# An antibody interface with SdhE, examined by point mutation

Target, the FAD assembly factor SdhE from Xanthomonadales: MSNTPLARLRWRCRRGTKELDALYGWWLENRYPDADADTQQAFEELLDVQDPDLWDWTIGRGEAPRADWRAIIDVIRAQHRL

Starting antibody Fv: VH: DVQLQESGPSLVKPSQTLSLTCSVTGDSITNGYWSWIRKFPGNRLEYMGYVYSDGITDYNPSLKSRISITRDTSKNQYYLDLNSVTTEDTATYYCANTSNGYWGQGTLVTVSA VL: DIVLTQSPATLSVTPGNSVSLSCRASQSVLAYLHWYQQKSHESPRLLIKYAKKLESGIPSRFSGSGSGTDFTLSINSVETEDFGMYFCQQDYSDPYTFGGGTKLEIK

A model of the two together, with the target as the first chain:
Amino acid sequence: MSNTPLARLRWRCRRGTKELDALYGWWLENRYPDADADTQQAFEELLDVQDPDLWDWTIGRGEAPRADWRAIIDVIRAQHRL
Amino acid sequence: DVQLQESGPSLVKPSQTLSLTCSVTGDSITNGYWSWIRKFPGNRLEYMGYVYSDGITDYNPSLKSRISITRDTSKNQYYLDLNSVTTEDTATYYCANTSNGYWGQGTLVTVSA
Amino acid sequence: DIVLTQSPATLSVTPGNSVSLSCRASQSVLAYLHWYQQKSHESPRLLIKYAKKLESGIPSRFSGSGSGTDFTLSINSVETEDFGMYFCQQDYSDPYTFGGGTKLEIK
């Protein structure tokens, strides 16, 4: 269980685009429970990134500046065949 | 070490407000979320609600018209108010930070005329 | 509300034997299910997070398995200190809910 309630994390996964909502919501529901505490924290910090940057990294335009964010995004991209 | 301690009356009359205090030492109540949970006779547990670090609360819908959770960060305390109690509200009340596994010892509150 | 149904309600066991406790959810909670132990006159103690992740300080004879709707807490070679109540709890969907509990008692 994280220090952030799941309902709040779900709300923060709603980015306003259908694809981002689905991709990051998927990681929250399916990978977050299995992740270690550092990766859980990294995911929460990734949700603070502005949508244009998050979108670009998610579709493969540029790379996130942090290795832990890149690992999360790589999992999301692999799942969606991006 | 983080410690949580419930305090308040052990006997409340029907129709009154049940008011409890959770005093927290060893961590700040501005970190994470802080909950009230109760255990009824017969071992049924109910998650009542919490206050998050931003001061925003989330309540069990079954209680939302009667429950209020507030805090005083200068005292490192948070509070439960449950309005219009009945004998069905007789339970052991716990304050907790469930994400870190911190629980108070629990306080029995009996609602009786 | 997501209903968590625990079975059996009471489980009698001789120390040294192994047991499994069941928790079934009325709809999928994925892996957002946690296990607590509560002994008489004590507060709940978190044993397992996220179906299978053993908490620090919990003996390795405890383990959890399952996902979705069917979950199991296993205790390999029960010790006398293990007797008490066991609850599952979900934080997948509001409101958070607990199971009705399984009482583990000496046979």
């Amino acid at each position: 269980m994280s220090n952030t309630p799941l309902a709040r994390l779900r709300w923060r996964c709603r980015r306003g685009t259908k694809e981002l909502d689905a991709l990051y919501g998927w990681w929250l529901e399916n990978r977050y429970p299995d992740a270690d505490a550092d990766t859980q924290q990294a995911f929460e910090e990734l949700l603070d990134v502005q949508d244009p940057d998050l979108w670009d990294w998610t579709i493969g335009r540029g790379e996130a500046p942090r290795a832990d964010w890149r690992a999360i995004i790589d999992v999301i991209r692999a799942q969606h065949r991006l | 070490d983080v410690q949580l301690q419930e305090s308040g009356p052990s006997l409340v009359k029907p129709s009154q407000t049940l008011s409890l205090t959770c005093s927290v030492t060893g961590d700040s109540i501005t970190n994470g979320y802080w909950s009230w949970i109760r255990k009824f006779p017969g071992n049924r547990l109910e998650y009542m609600g919490y206050v998050y670090s931003d001061g925003i609360t989330d309540y069990n819908p079954s209680l939302k018209s009667r429950i209020s959770i507030t805090r005083d960060t200068s005292k490192n305390q948070y509070y439960l108010d449950l309005n219009s109690v009945t004998t069905e509200d007789t339970a052991t009340y716990y304050c907790a930070n469930t994400s870190n596994g911190y629980w108070g010892q629990g306080t029995l509150v009996t609602v009786s005329a | 509300d997501i209903v968590l149904t625990q079975s059996p309600a009471t489980l009698s066991v001789t120390p040294g034997n192994s047991v499994s406790l069941s928790c079934r959810a009325s709809q999928s909670v994925l892996a957002y299910l946690h296990w607590y132990q509560q002994k008489s006159h004590e507060s709940p103690r978190l044993l397992i997070k996220y179906a299978k992740k053993l908490e620090s300080g919990i003996p390795s004879r405890f383990s959890g398995s399952g996902s979705g709707t069917d979950f199991t807490l296993s205790i390999n070679s029960v010790e006398t200190e293990d007797f008490g109540m066991y609850f599952c709890q979900q934080d997948y969907s509001d409101p958070y809910t607990f199971g009705g509990g399984t009482k583990l008692e000496i046979k």

The site on SdhE comprises the N-terminal residues M1 to P5, the adjoining helix bearing R8 and R10, and a second stretch from L28 to D36. Residues are numbered sequentially along each chain, without an antibody numbering scheme. All structures and rankings come from computed predictions, and no affinity has been measured. Each candidate carries one mutation and is compared with the incumbent, the best design so far.

## Contacts around P33 and the N-terminal segment

The first candidate is light-chain A31S, in CDR-L1, where alanine packs against target P33. It ranks worse than the starting design. No reliable pose emerges, but a hydroxyl may be a poor match for the nonpolar proline ring.

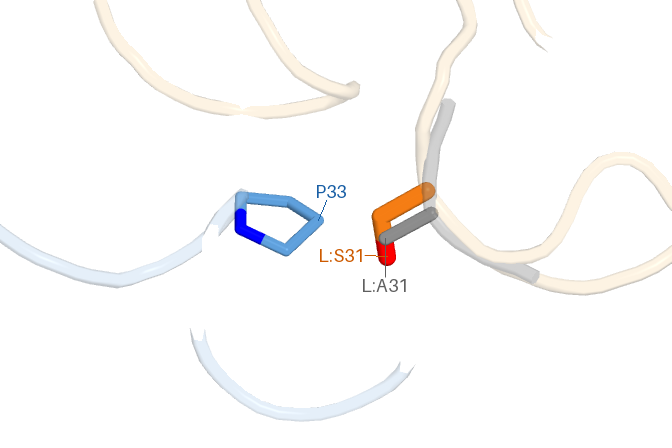
Light-chain A31S beside target P33, with the old side chain in gray, the new one in orange and the target in blue. The close-ups each come from a single predicted structure, whose polar contacts are dashed; the description keeps to bonds found in a majority of the models.

Heavy-chain Y33L replaces a CDR-H1 tyrosine that lies against target N3, T4 and P5. The modelled interaction is essentially unchanged, and the incumbent stays. Leucine retains only the contact with P5, which suggests that covering the proline is the main job of this position.

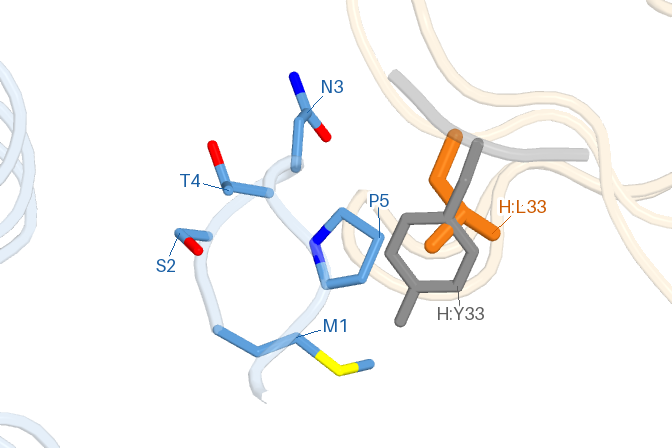
Heavy-chain Y33L with target residues M1 to P5.

In CDR-H2, heavy-chain Y52E removes a tyrosine that hydrogen-bonds to target T4 and packs against T4, P5 and R8. The predicted effect is negative, and the pose is uncertain. Although glutamate could in principle pair with R8, that prospect apparently does not make up for the broad surface of the ring.

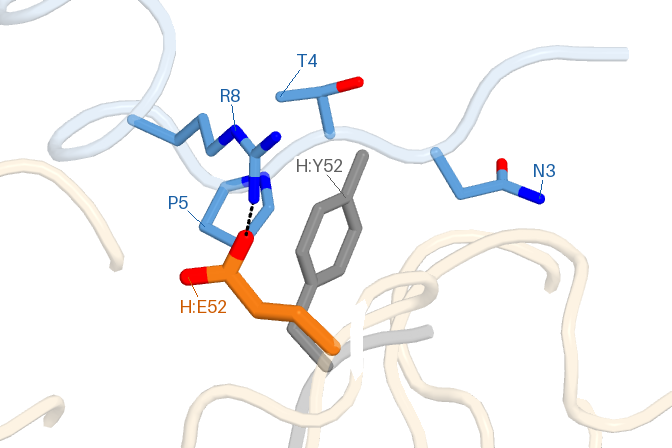
Heavy-chain Y52E with target N3, T4, P5 and R8.

Heavy-chain T98I alters a CDR-H3 threonine that only grazes target M1. This candidate is predicted to bind more weakly. It has no dependable pose, and so marginal a contact does not explain the loss, though the threonine might help shape the loop.

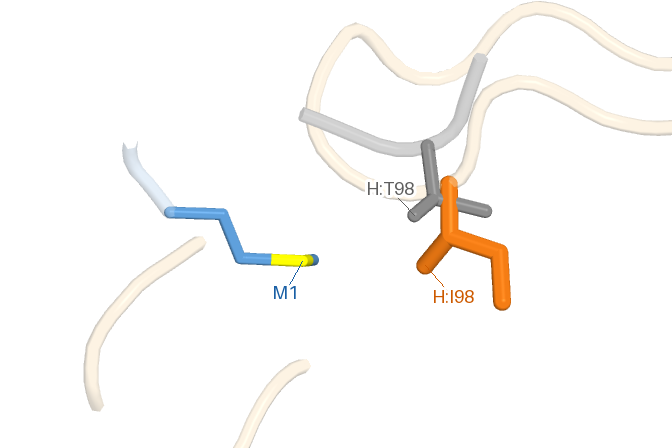
Heavy-chain T98I near target M1.

Heavy-chain Y50I changes another CDR-H2 tyrosine, which rests on target P5. The modelled interaction gets much weaker, and the complex cannot be placed with confidence. Proline packs well against flat aromatic rings, and the shorter, branched isoleucine probably cannot supply an equivalent surface from here.

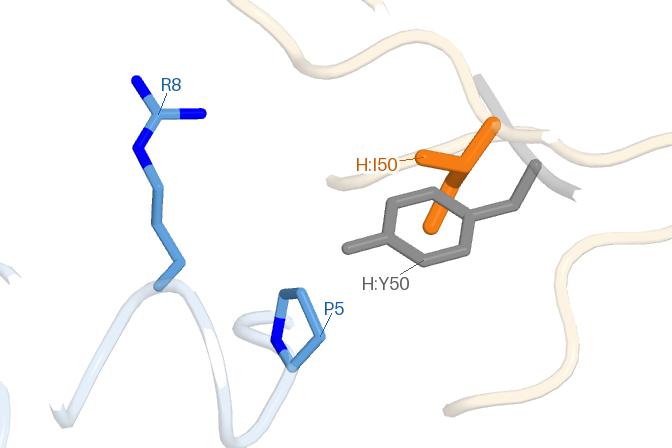
Heavy-chain Y50I with target P5 and R8.

## The L28 to P33 stretch and the interface margins

Light-chain L30N replaces a CDR-L1 leucine that leans on target E29. The candidate is predicted to bind more tightly and becomes the incumbent. Asparagine hydrogen-bonds to both the side chain and the backbone of E29. An amide of roughly leucine's size thus appears to suit this acidic residue better than a hydrocarbon does.

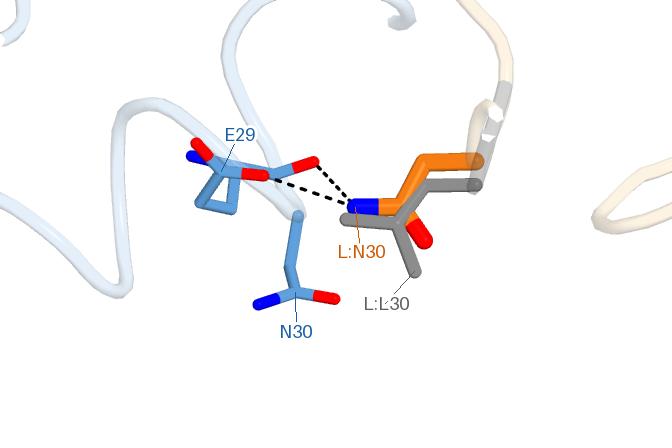
Light-chain L30N with target E29 and N30.

Light-chain Y32N introduces the same amide further along the loop. The tyrosine there packs against the target's L6, Y32 and P33 and hydrogen-bonds to the backbone of target L28. The candidate ranks far worse and yields no trustworthy pose. Asparagine is probably too short and polar to span this largely nonpolar patch, which joins the two stretches of the site.

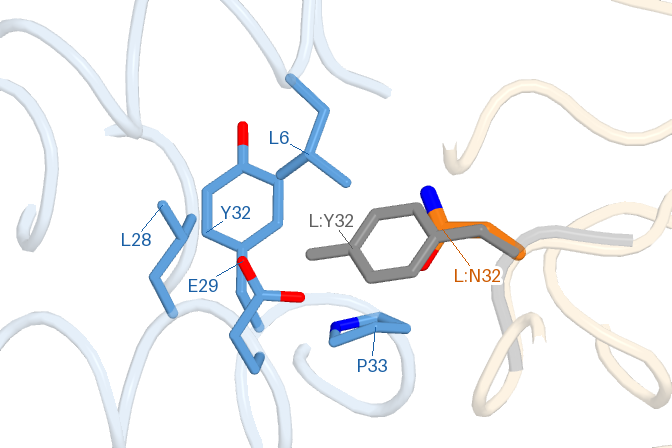
Light-chain Y32N with the target's L6, L28, E29, Y32 and P33.

Heavy-chain D58V changes a CDR-H2 aspartate that has no persistent contact with the target. The predicted effect is positive, so the mutation joins light-chain L30N in the incumbent. Valine makes no lasting contact either, leaving the gain unexplained by the interface. An indirect effect on loop conformation or local charge is possible.

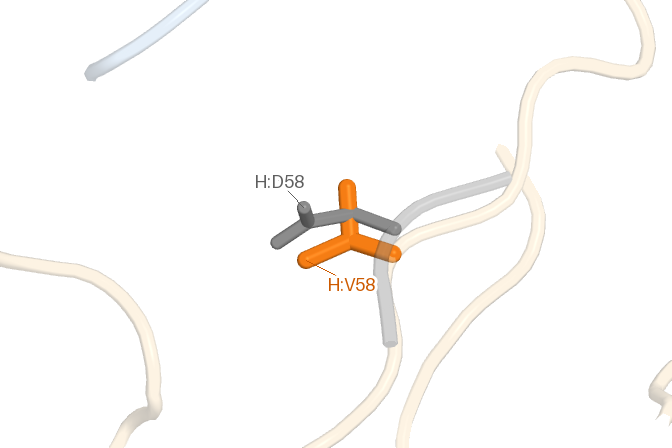
Heavy-chain D58V, with no target residue near enough to be drawn.

Light-chain A31W returns to the alanine that rests on target P33. The modelled interaction becomes far weaker, with no reliable pose. Tryptophan may simply be too large for the space. Taken with the serine result, this suggests that the position favors a side chain both small and nonpolar.

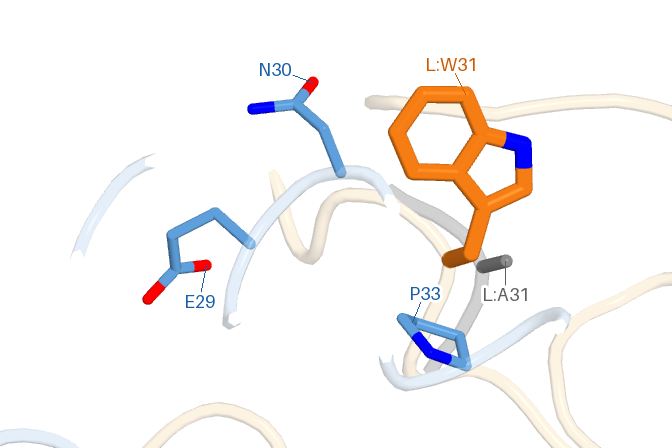
Light-chain A31W with target E29, N30 and P33.

In CDR-L3, light-chain D91S replaces an aspartate in glancing contact with target M1 and L6. This candidate ranks better and takes over as the incumbent, retaining both earlier mutations. Serine only brushes L6, and the neighboring light-chain Y92 loses its packing on that residue. Added contact therefore cannot account for the gain, which may come from removing a charge beside hydrophobic side chains.

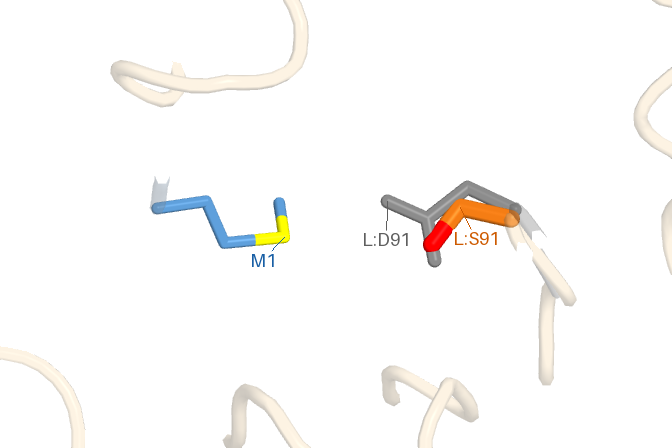
Light-chain D91S near target M1.

## The heavy-chain face from N3 to R8

Heavy-chain Y33K puts a positive charge in place of the ring covering target N3, T4 and P5. Binding is predicted to be weaker. The antibody adopts a different pose, in which lysine forms a salt bridge with target D68 but also approaches the like-charged R66. The shift suggests that lysine is poorly accommodated at the original site.

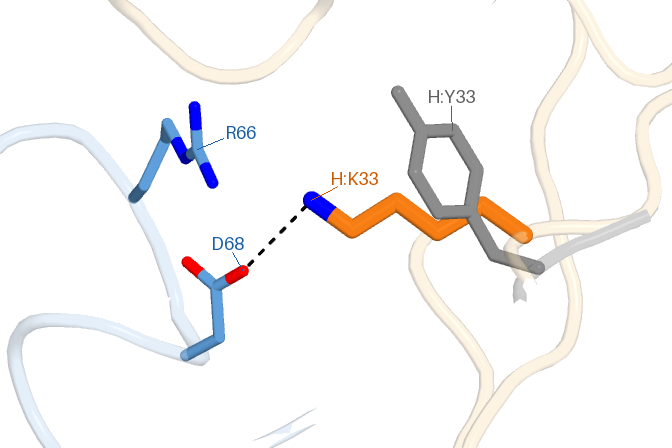
Heavy-chain Y33K with target R66 and D68, the old binder being superimposed on the new pose.

Heavy-chain Y33S instead shrinks the same tyrosine over target N3 to P5. It ranks worse than the incumbent. Serine scarcely reaches N3 and P5, and target M1 loses its backbone hydrogen bond and packing with heavy-chain S99, along with its packing against light-chain H34. Since leucine is tolerated while lysine and serine are not, nonpolar bulk over P5 seems to matter, perhaps by steadying the whole N-terminal segment.

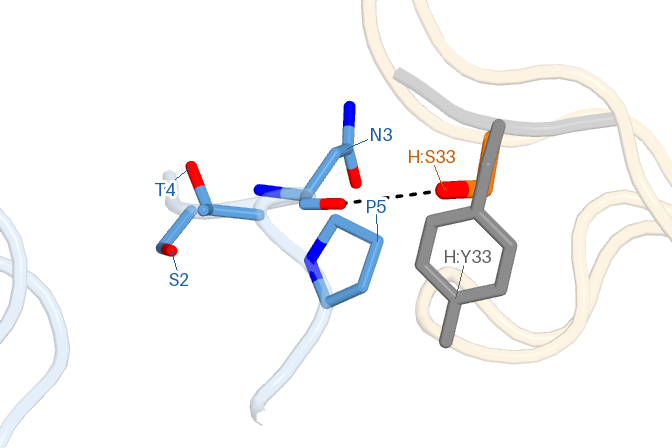
Heavy-chain Y33S with target residues S2 to P5.

Heavy-chain D54Y replaces the CDR-H2 aspartate that forms a salt bridge with target R8. The predicted effect is strongly negative. Tyrosine establishes no stable target contact, so the likely cause is a charge pair lost with nothing in its place.

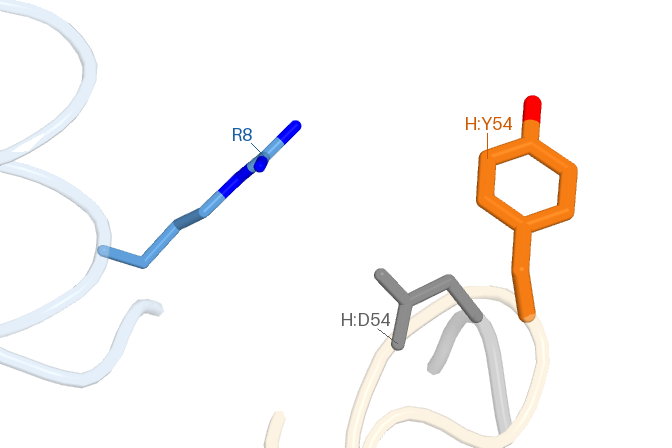
Heavy-chain D54Y beside target R8.

## Contacts at R10, E29 and M1

Light-chain Y92D mutates a CDR-L3 tyrosine that packs against target R10 and E29, with a backbone hydrogen bond to R10 and a hydrogen bond to E29. The candidate is predicted to bind much more weakly, and its pose is unresolved. Aspartate gives up the ring's packing and would bring a negative charge toward E29, which plausibly outweighs any attraction to R10.

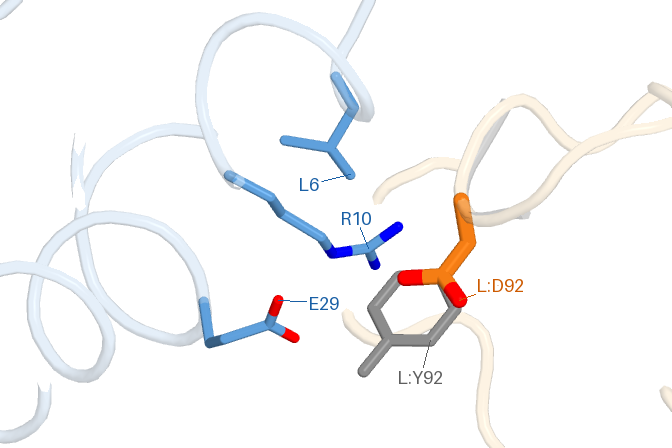
Light-chain Y92D with target L6, R10 and E29, the variant being superimposed on the earlier design's pose.

Light-chain Y50M changes a CDR-L2 tyrosine that contacts target M1 and P33 and hydrogen-bonds to the backbone of S2. It ranks far worse, with no convincing pose. Methionine is hydrophobic, but it lacks the rigid ring and hydroxyl that probably allow tyrosine to hold both stretches of the site together.

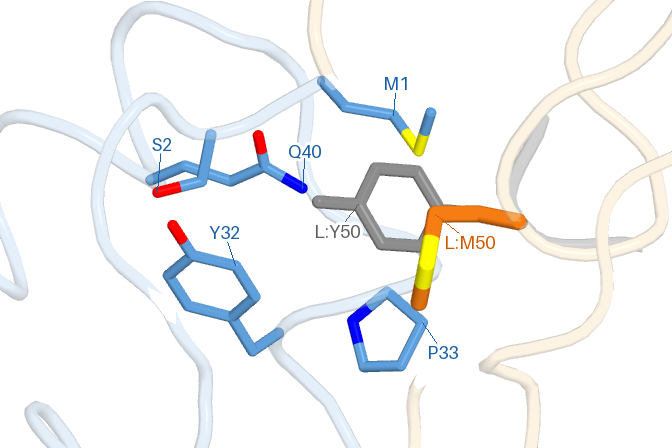
Light-chain Y50M with the target's M1, S2, Y32, P33 and Q40, the variant being superimposed on the earlier design's pose.

Heavy-chain S99Y enlarges a CDR-H3 serine that packs on target M1, shares a backbone hydrogen bond with it and hydrogen-bonds to N3. The modelled interaction gets much weaker. Tyrosine packs against N3 and hydrogen-bonds to target Q40, but the serine's M1 contacts disappear. Heavy-chain Y33 also loses T4, heavy-chain N100 loses its bond to N3, and light-chain H34 loses M1. The ring appears to displace the N-terminal segment, costing more than the new contacts return.

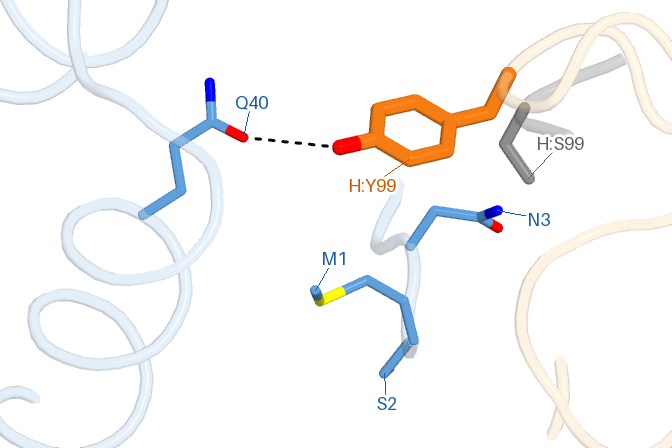
Heavy-chain S99Y with target M1, S2, N3 and Q40.

## The complex as a whole

The best design combines heavy-chain D58V with light-chain L30N/D91S. It ranks far better than the starting antibody, and its interface is predicted with confidence.

Final antibody Fv: VH: DVQLQESGPSLVKPSQTLSLTCSVTGDSITNGYWSWIRKFPGNRLEYMGYVYSDGITVYNPSLKSRISITRDTSKNQYYLDLNSVTTEDTATYYCANTSNGYWGQGTLVTVSA VL: DIVLTQSPATLSVTPGNSVSLSCRASQSVNAYLHWYQQKSHESPRLLIKYAKKLESGIPSRFSGSGSGTDFTLSINSVETEDFGMYFCQQSYSDPYTFGGGTKLEIK

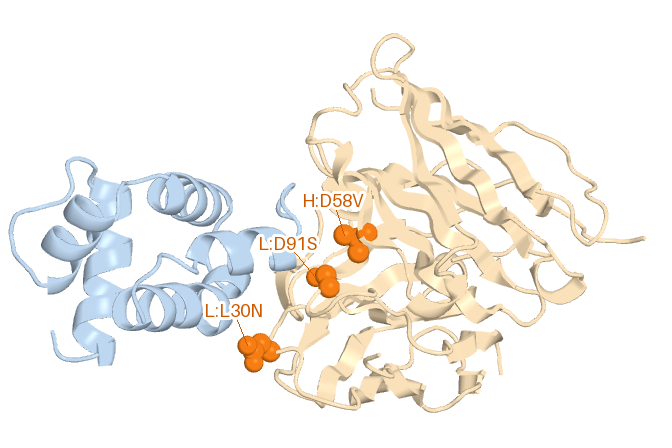
The whole final complex, with the target in pale blue, the binder in pale orange and the side chains that differ from the start as orange spheres.

The predictions favor a binder that holds the N-terminal segment of SdhE closely and ties it to the stretch around P33. Tyrosines carry much of this interface: heavy-chain Y50 and Y52 over target P5, light-chain Y32 and Y50 around target P33, and light-chain Y92 across target R10 and E29. Heavy-chain position 33 favors nonpolar bulk, with leucine serving about as well as tyrosine. Small side chains are preferred at heavy-chain S99 and light-chain A31, and threonine is preferred to isoleucine at heavy-chain position 98.

Polar partners are favored for the target's charged residues, with heavy-chain D54 opposite R8 and light-chain N30 opposite E29. Light-chain K52 also pairs with target D34, although that contact is untested by mutation. At heavy-chain position 58 and light-chain position 91, neutral valine and serine rank above aspartate, for reasons that remain uncertain. The predictions argue against stripping the aromatic rings from the central contacts, breaking the R8 salt bridge, placing an acid near E29, or adding bulk where the antibody already fits closely against M1 and P33.